A minibinder against a SnoaL-like protein from Thalassospira

The target was a SnoaL-like domain-containing protein from Thalassospira: MTDKQIKDQAAIREIFTRWSKAARNKDLDGIMALYSDDICSYDAVGPLQFSGREDYRAHWDRCMAFDDEFIMEPQQPTIRVSGHLAVARFLIRCGMRKEDGTEQASWMRSSYHLEKQGGDWRIAHEHFSVPFDFENGAAQFGLQP

The starting design was a helical minibinder of 63 residues: MKEELKKEFLEAMEKSPFKGFFKLADFDDSLDPEDRKEFTEVYREASDRYWYGDDSYRGKYLQ

In silico complex, binder last:
């Protein structure tokens, strides 16, 4: 890798570190700062897509409206950079930790498009999913990496 | 027991769509096929109210 690619890789890894920390802390402004203005999200929860910062901010806000501790634990991302564009993917453990220490969490698939805008990398697209059971249509919450 | 599970799911969805989403995991292991069909309808009803009801997030898209 070139020095530029090494720096871009590190900057993008830092975005996901900030993203997961902001999510765990329910820091809505911290999460939204990482997205481009035209962010498009295919979330596992809700409608088919969310388009634009205002739309996705409202969704994040509603999803974080619970008292339990938020679990948002990504694995190390796989990142490819080409010029001002990048892609990333990782599995992420998402869920809730209750006061008695009990966790309710599932592994989800996540994929990202990133764009470098004004010297800064931003998430332009993210996609979360769980597989579903073809026979009964149920989401498969129990799969492990 | 099924009415109690439906109430729990609706309460979870009202709190947060994230909490409602993970509530589905509690039900997958406990339902036989006929109950699962009924629960699918419960999910659709709750999801429609959450996403498409008058005060819902999705009501903003349909105006």
């Amino acid at each position: 890798m070139t020095d530029k690619q090494i720096k871009d890789q590190a900057a993008i890894r830092e975005i996901f570190t900030r993203w997961s920390k902001a999510a765990r802390n329910k820091d809505l402004d911290g999460i939204m700062a990482l997205y481009s203005d035209d962010i498009c999200s295919y979330d596992a929860v809700g409608p088919l897509q969310f388009s634009g910062r205002e739309d996705y901010r409202a969704h994040w806000d509603r999803c974080m409206a619970f008292d339990d501790e938020f679990i948002m634990e990504p694995q190390q991302p796989t990142i490819r950079v080409s010029g001002h564009l990048a892609v990333a993917r990782f599995l992420i453990r998402c869920g809730m930790r209750k006061e008695d220490g009990t966790e309710q969490a599932s592994w989800m698939r996540s994929s990202y498009h990133l764009e470098k805008q004004g010297g800064d990398w931003r998430i332009a697209h993210e996609h979360f999913s769980v597989p579903f059971d073809f026979e009964n249509g149920a989401a498969q919450f129990g799969l492990q990496p | 027991m099924k009415e109690e599970l439906k109430k729990e799911f609706l309460e979870a969805m009202e709190k947060s769509p994230f909490k409602g989403f993970f509530k589905l995991a509690d039900f997958d292991d406990s339902l036989d096929p006929e109950d699962r069909k009924e629960f699918t309808e419960v999910y659709r009803e709750a999801s429609d109210r959450y996403w498409y009801g008058d005060d819902s997030y999705r009501g903003k898209y349909l105006q």

The binder's second helix lay on a largely nonpolar surface that included target Val45, Cys63, Phe66, Phe70, Cys94, Met96 and Phe141, with Asp68, Lys98 and Gln104 nearby. Its third helix and tail met the target loop around Gly46 and Pro47 and the target helix bearing Asp55, His59 and Arg62. All structures and effects described here were computed, not measured. Each design was made from, and compared with, the best so far, called the template.

The first design carried Arg36His + Lys60Leu. Binder Arg36 had rested against target Asn136, and binder Lys60 had been near the like-charged target Arg62. It scored below the template. No reliable binding pose emerged, so the cause was unclear.

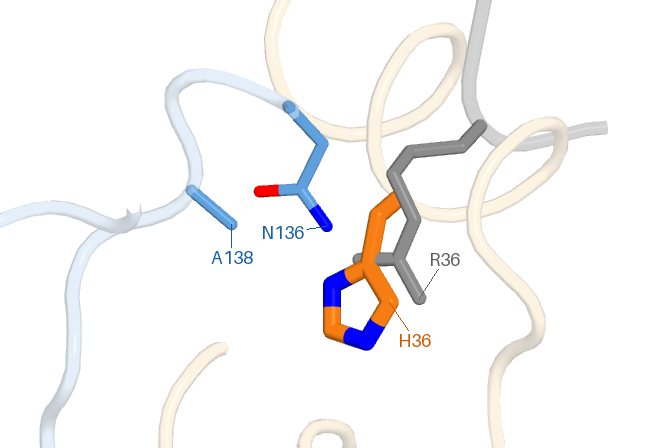
Arg36His near target Asn136 and Ala138, with the old side chain gray, the new one orange and target residues blue. The close-ups each come from a single predicted structure, whose polar contacts are dashed; the text goes by what most predictions agree on, which may be fewer bonds.

Leu24Ala + Ala25Asp changed two second-helix residues that both touched target Phe141. The pair was predicted to destabilize the complex. The binder's placement became uncertain, perhaps because the aromatic ring was offered less nonpolar surface and a nearby charge.

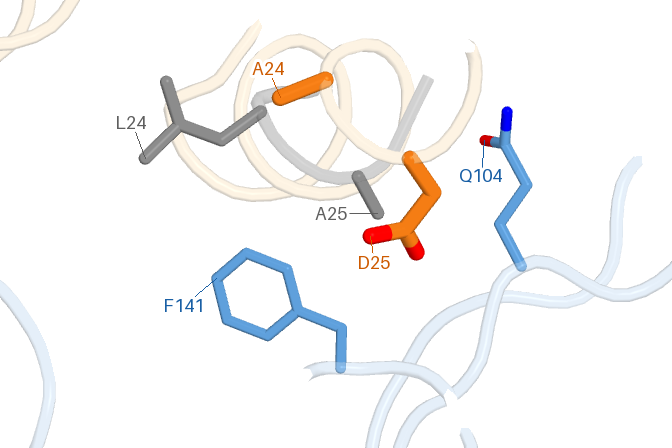
Ala25Asp and Leu24Ala beside target Gln104 and Phe141.

In Phe22Pro + Asp28Pro, the phenylalanine had covered target Cys94 to Met96, Gln104 to Ser106 and Phe141, with a backbone hydrogen bond to Gln104, while the aspartate had grazed target Ala138 and Ala139. The mutations were expected to hurt. No dependable pose was found; prolines, lacking an amide hydrogen, may have disrupted the second helix.

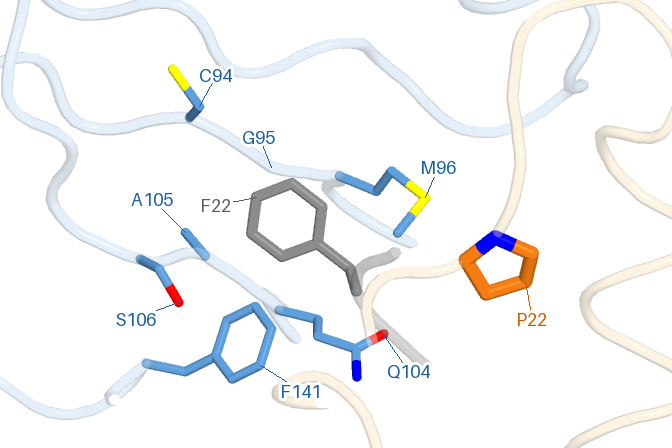
Phe22Pro laid onto the template's pose, with target Cys94 to Met96, Gln104 to Ser106 and Phe141.

Phe18Glu + Ala25Ser replaced a ring nestled among target Cys63, Phe66, Phe70 and Cys94 to Met96, and a methyl group against target Phe141. This was predicted to be damaging. The binder could not be placed with confidence, plausibly because burying a carboxylate among nonpolar groups is costly.

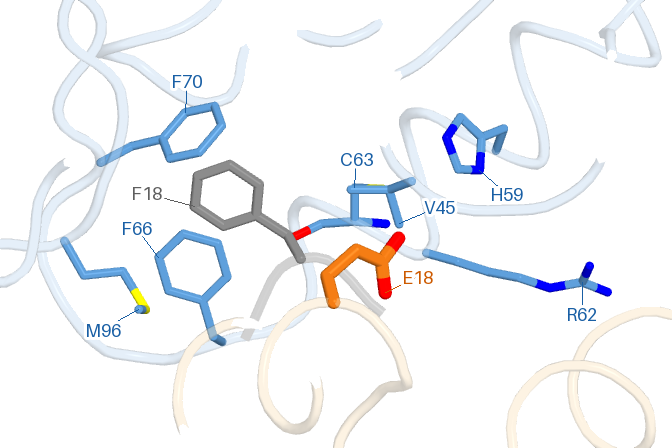
Phe18Glu laid onto the template's pose, amid target residues including Cys63, Phe66, Phe70 and Met96.

Leu24Trp + Asp28Leu enlarged the residue on target Phe141 and removed the charge beside target Ala138 and Ala139. The design scored below the template. Its pose was too uncertain to show why.

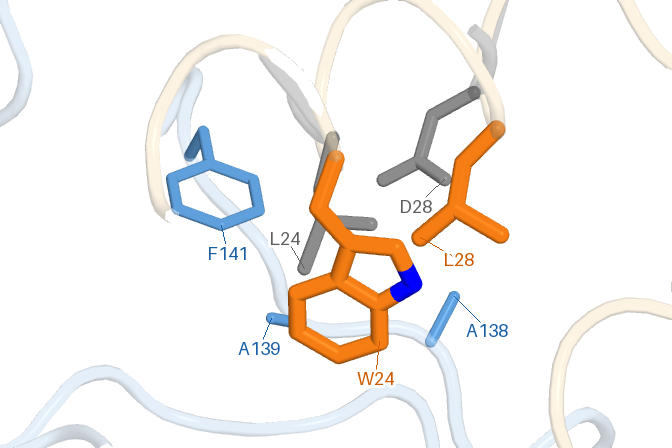
Asp28Leu and Leu24Trp near target Ala138, Ala139 and Phe141.

Lys15Val + Trp51Ser altered a first-helix lysine lying on target Phe66 and a third-helix tryptophan spanning target Val45 to Pro47 and His59. The pair was expected to help and became the template. Valine kept the Phe66 contact, serine only brushed Pro47, and binder Pro17 reached Val45. The tryptophan may have been too bulky for this loop, although neither mutation was tested alone.

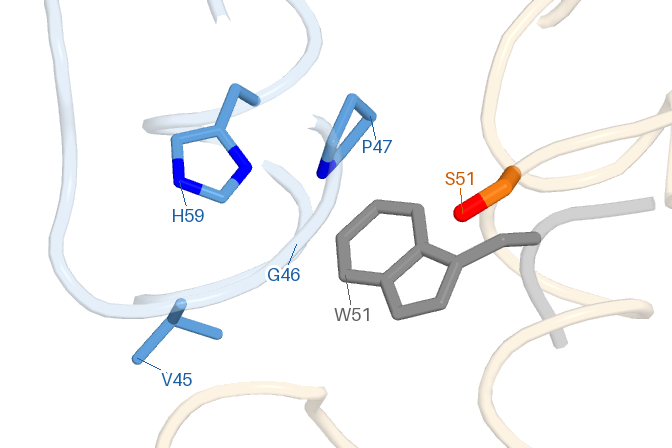
Trp51Ser beside target Val45, Gly46, Pro47 and His59.

Next came Asp28Asn + Ser47Asn. The aspartate had only skimmed target Ala138, Ala139 and Phe141, and the serine, in the third helix, had no steady partner. This design scored far above the template and replaced it. Binder Asn28 hydrogen-bonded to the backbone of target Ala139, and binder Asn47 to that of target Gly46. Neutral amides can both donate and accept hydrogen bonds, and together these probably fastened the binder to two separate loops.

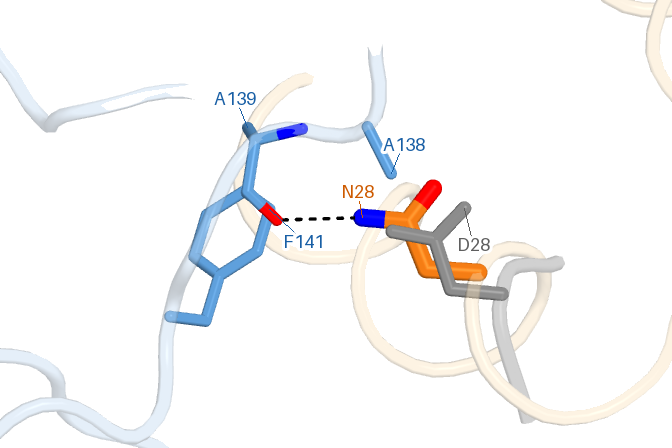
Asp28Asn with target Ala138, Ala139 and Phe141.

Glu14Gln + Ser16Gln affected the junction of the first two helices. The glutamate's backbone had bonded to target Arg62, while the serine had bonded to the backbone of target Cys63 and touched target Phe66. The change was predicted to be severely damaging. No credible pose remained, possibly because glutamine was too long for the serine's close approach.

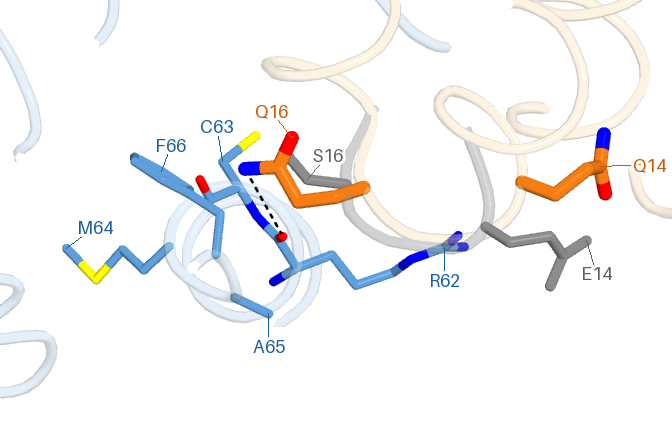
Ser16Gln and Glu14Gln along target Arg62 to Phe66.

Val15Lys + Ser51Tyr put larger side chains where valine had met target Phe66 and serine target Pro47. It was expected to reduce affinity greatly. The lysine formed a salt bridge with target Asp67 and the tyrosine a hydrogen bond with target His59, but binder Asn47 lost its bond to target Gly46, and binder Tyr50 its packing there. A ring at position 51 may have crowded its neighbors off the loop.

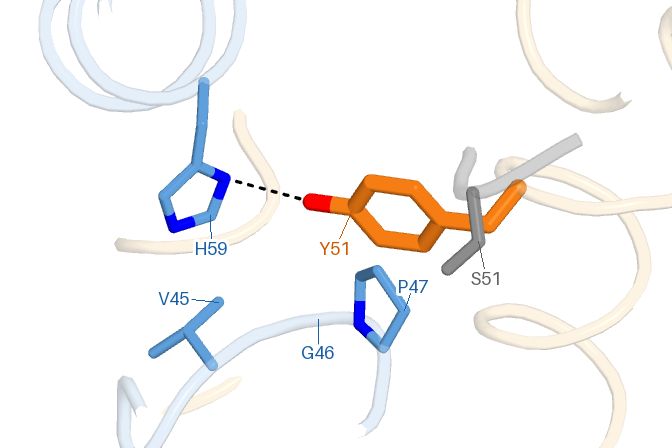
Ser51Tyr beside target Val45, Gly46, Pro47 and His59.

Phe18Met + Ser51Asp exchanged the ring in the target's Cys63 and Phe70 pocket and the serine on target Pro47. The result scored far below the template. Methionine retained target Cys63, Phe70 and Met96 but not Phe66, Cys94 or Gly95, and the aspartate's backbone bonded to target Arg62. Either reduced packing or a charge near the loop could have been responsible.

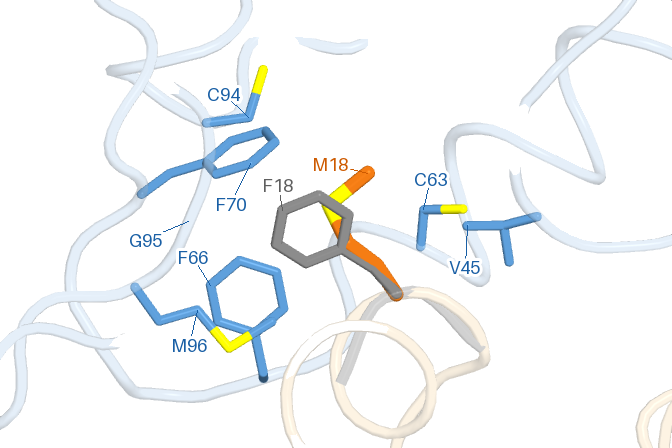
Phe18Met among target Val45, Cys63, Phe66, Phe70 and Cys94 to Met96.

Phe18Met + Asn28Ala + Tyr50Phe combined the same pocket mutation with removal of the amide bonded to target Ala139 and the hydroxyl of a tyrosine bonded to target His59. It was predicted to destabilize the complex strongly. The pose was unreliable, and the removal of hydrogen-bonding groups was one plausible cause.

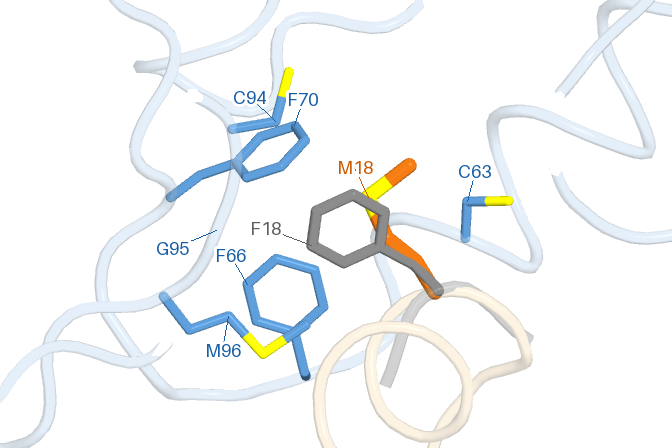
Phe18Met with target Cys63, Phe66, Phe70 and Cys94 to Met96.

In Phe21Met + Asp26Gln, the ring had contacted target Ala44, Val45, Val130 and Phe141, and the aspartate had scarcely reached target Gln104. The pair was predicted to be tolerated, scoring about level with the template, which was kept. Methionine held only Val45 and Phe141, while glutamine hydrogen-bonded to Gln104, so a loss and a gain may have cancelled.

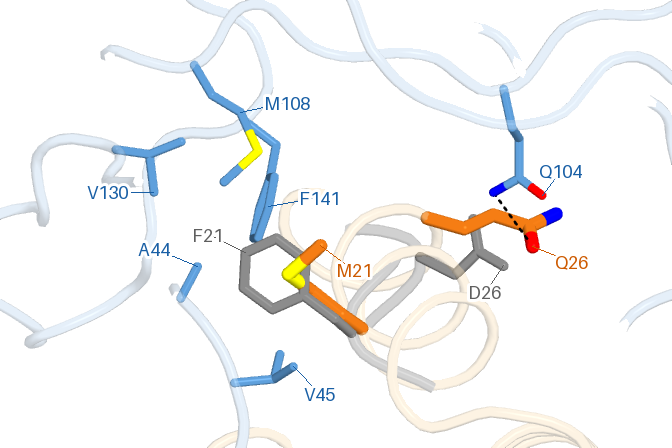
Phe21Met and Asp26Gln with target Ala44, Val45, Gln104, Met108, Val130 and Phe141.

Phe18Met + Asp26Glu again replaced the pocket ring and lengthened the acid near target Gln104. Predicted to be advantageous, it became the template. Methionine lay against target Cys63 and Phe70, and glutamate touched Gln104 and formed a salt bridge with target Lys98. Binder Lys19 also paired with target Asp68. The longer acid's reach may have outweighed the reduced packing, and methionine's acceptance here suggested that its companion mutations had driven the earlier losses.

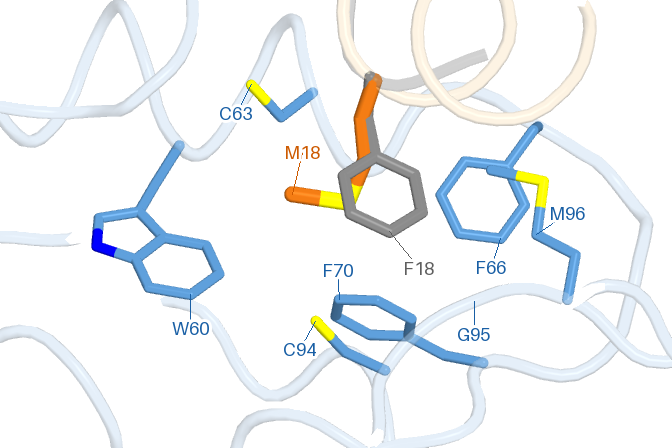
Phe18Met amid target Trp60, Cys63, Phe66, Phe70 and Cys94 to Met96.

Leu24Tyr + Thr40Asn + Tyr61His changed a leucine on target Phe141, a threonine on target Gly137 and a tail residue with no steady contact. The design scored above the template and was carried forward. Binder Tyr24 stayed on Phe141, Asn40 grazed target Asn136, and His61 remained free, while binder Tyr57 gained target Pro47 and Phe50. Aromatic pairing or a better-seated tail might explain the gain, but no mutation could be singled out.

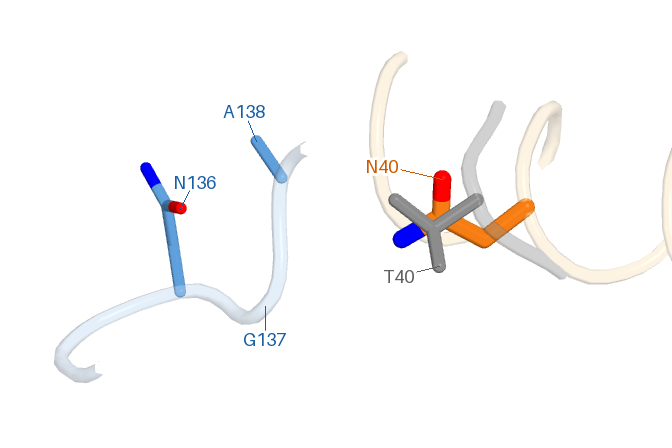
Thr40Asn near target Asn136, Gly137 and Ala138.

Lys19Phe + Phe21Tyr replaced the lysine that paired with target Asp68 and lay on target Met96, and added a hydroxyl to the ring against target Ala44, Val45, Met108 and Phe141. This was expected to hurt badly. No trustworthy pose resulted; losing the salt bridge and burying a polar group were both possible reasons.

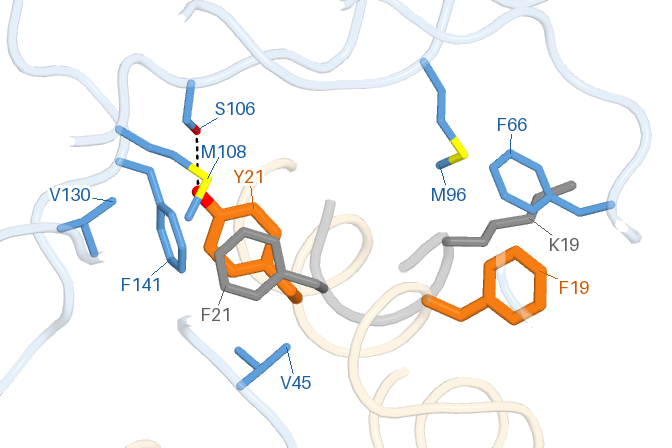
Phe21Tyr and Lys19Phe with target residues including Val45, Phe66, Met96, Met108 and Phe141.

Phe21Leu + Tyr52Val removed the same ring and a tyrosine that had touched target Pro47 and bonded to the backbone of target Leu48. A large reduction in affinity was expected. Leucine reached only target Val45 and Phe141, valine had no steady contact, and binder Glu26 lost its salt bridge. Since methionine at 21 had been tolerated with similar contacts, suspicion fell more on the loss of binder Tyr52.

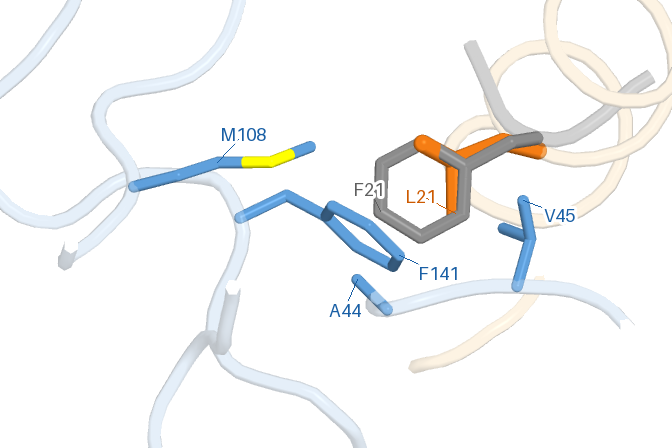
Phe21Leu with target Ala44, Val45, Met108 and Phe141.

Phe22Tyr + His61Glu modified the ring on target Cys94 and Gly95 and the free tail position. It scored below the template. Tyrosine added a hydrogen bond to the Cys94 backbone and touched target Gln104 and Ala105, while binder Phe21 lost target Met108. These contacts did not clearly explain the decline.

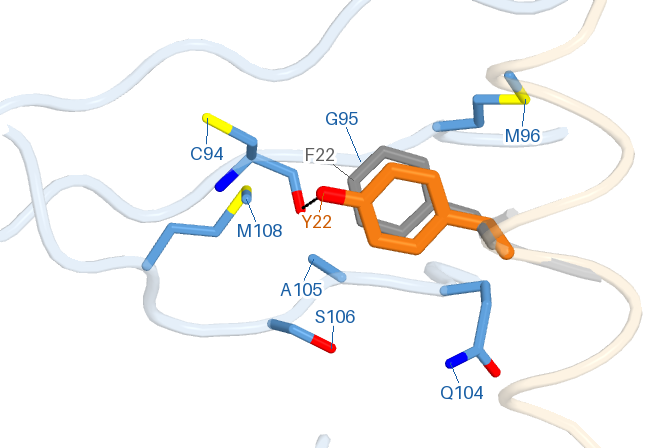
Phe22Tyr against target Cys94 to Met96, Gln104 to Ser106 and Met108.

Val15Lys + Arg58Glu replaced the valine on target Phe66 and reversed the charge of a tail arginine paired with target Asp55. The mutations were predicted to destabilize the complex. Lysine shifted to target Ala65, glutamate found no partner, and binder Tyr52 and Tyr57 lost interactions with the target's Pro47 loop. Repulsion from Asp55 may have loosened the tail, though the lysine could also have contributed.

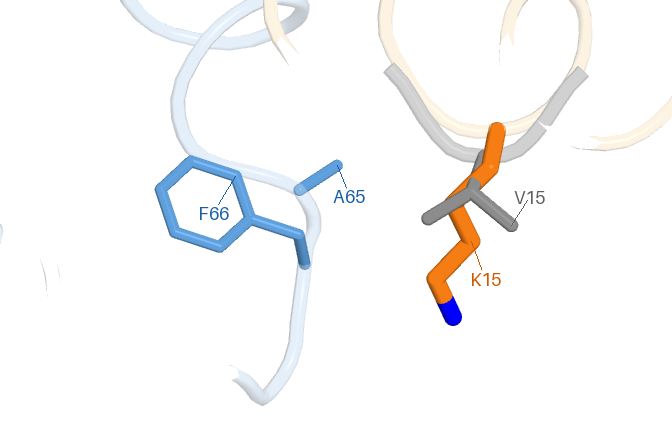
Val15Lys beside target Ala65 and Phe66.

The best design carried Lys15Val + Phe18Met + Leu24Tyr + Asp26Glu + Asp28Asn + Thr40Asn + Ser47Asn + Trp51Ser + Tyr61His. It scored far above the start, with a confidently predicted interface: MKEELKKEFLEAMEVSPMKGFFKYAEFNDSLDPEDRKEFNEVYREANDRYSYGDDSYRGKHLQ

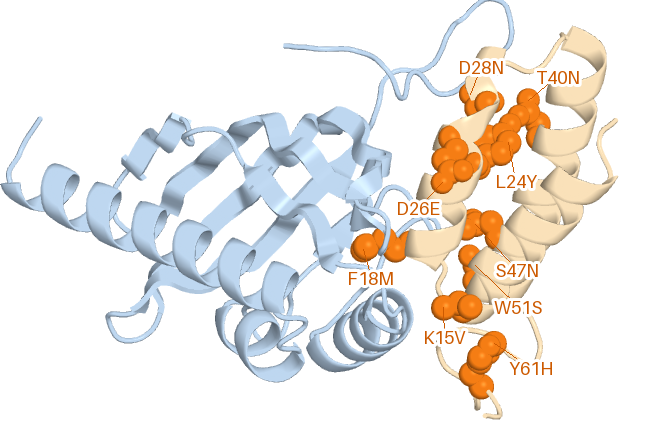
The final complex, with the target pale blue, the binder pale orange and side chains that differ from the start as orange spheres.

The predictions favored a binder whose second helix presented a nonpolar face: methionine or phenylalanine at 18 against target Cys63 and Phe70, phenylalanine or perhaps methionine at 21 against target Val45, phenylalanine at 22 on target Cys94 and Gly95, and Tyr24 and Ala25 on target Phe141. Around this core they favored hydrogen bonds to the target backbone from binder Ser16, Asn28, Asn47 and Tyr52, and one from binder Tyr50 to target His59. They also preferred valine at 15, a small neutral residue at 51, and salt bridges from binder Lys19, Glu26 and Arg58 to target Asp68, Lys98 and Asp55, respectively. They disfavored designs with proline in the second helix, acids at 18 or 25, hydroxyls on the rings at 21 or 22, a long side chain at 16, or bulk or negative charge at 51. Because mutations always came in groups, each single-position preference remained an inference.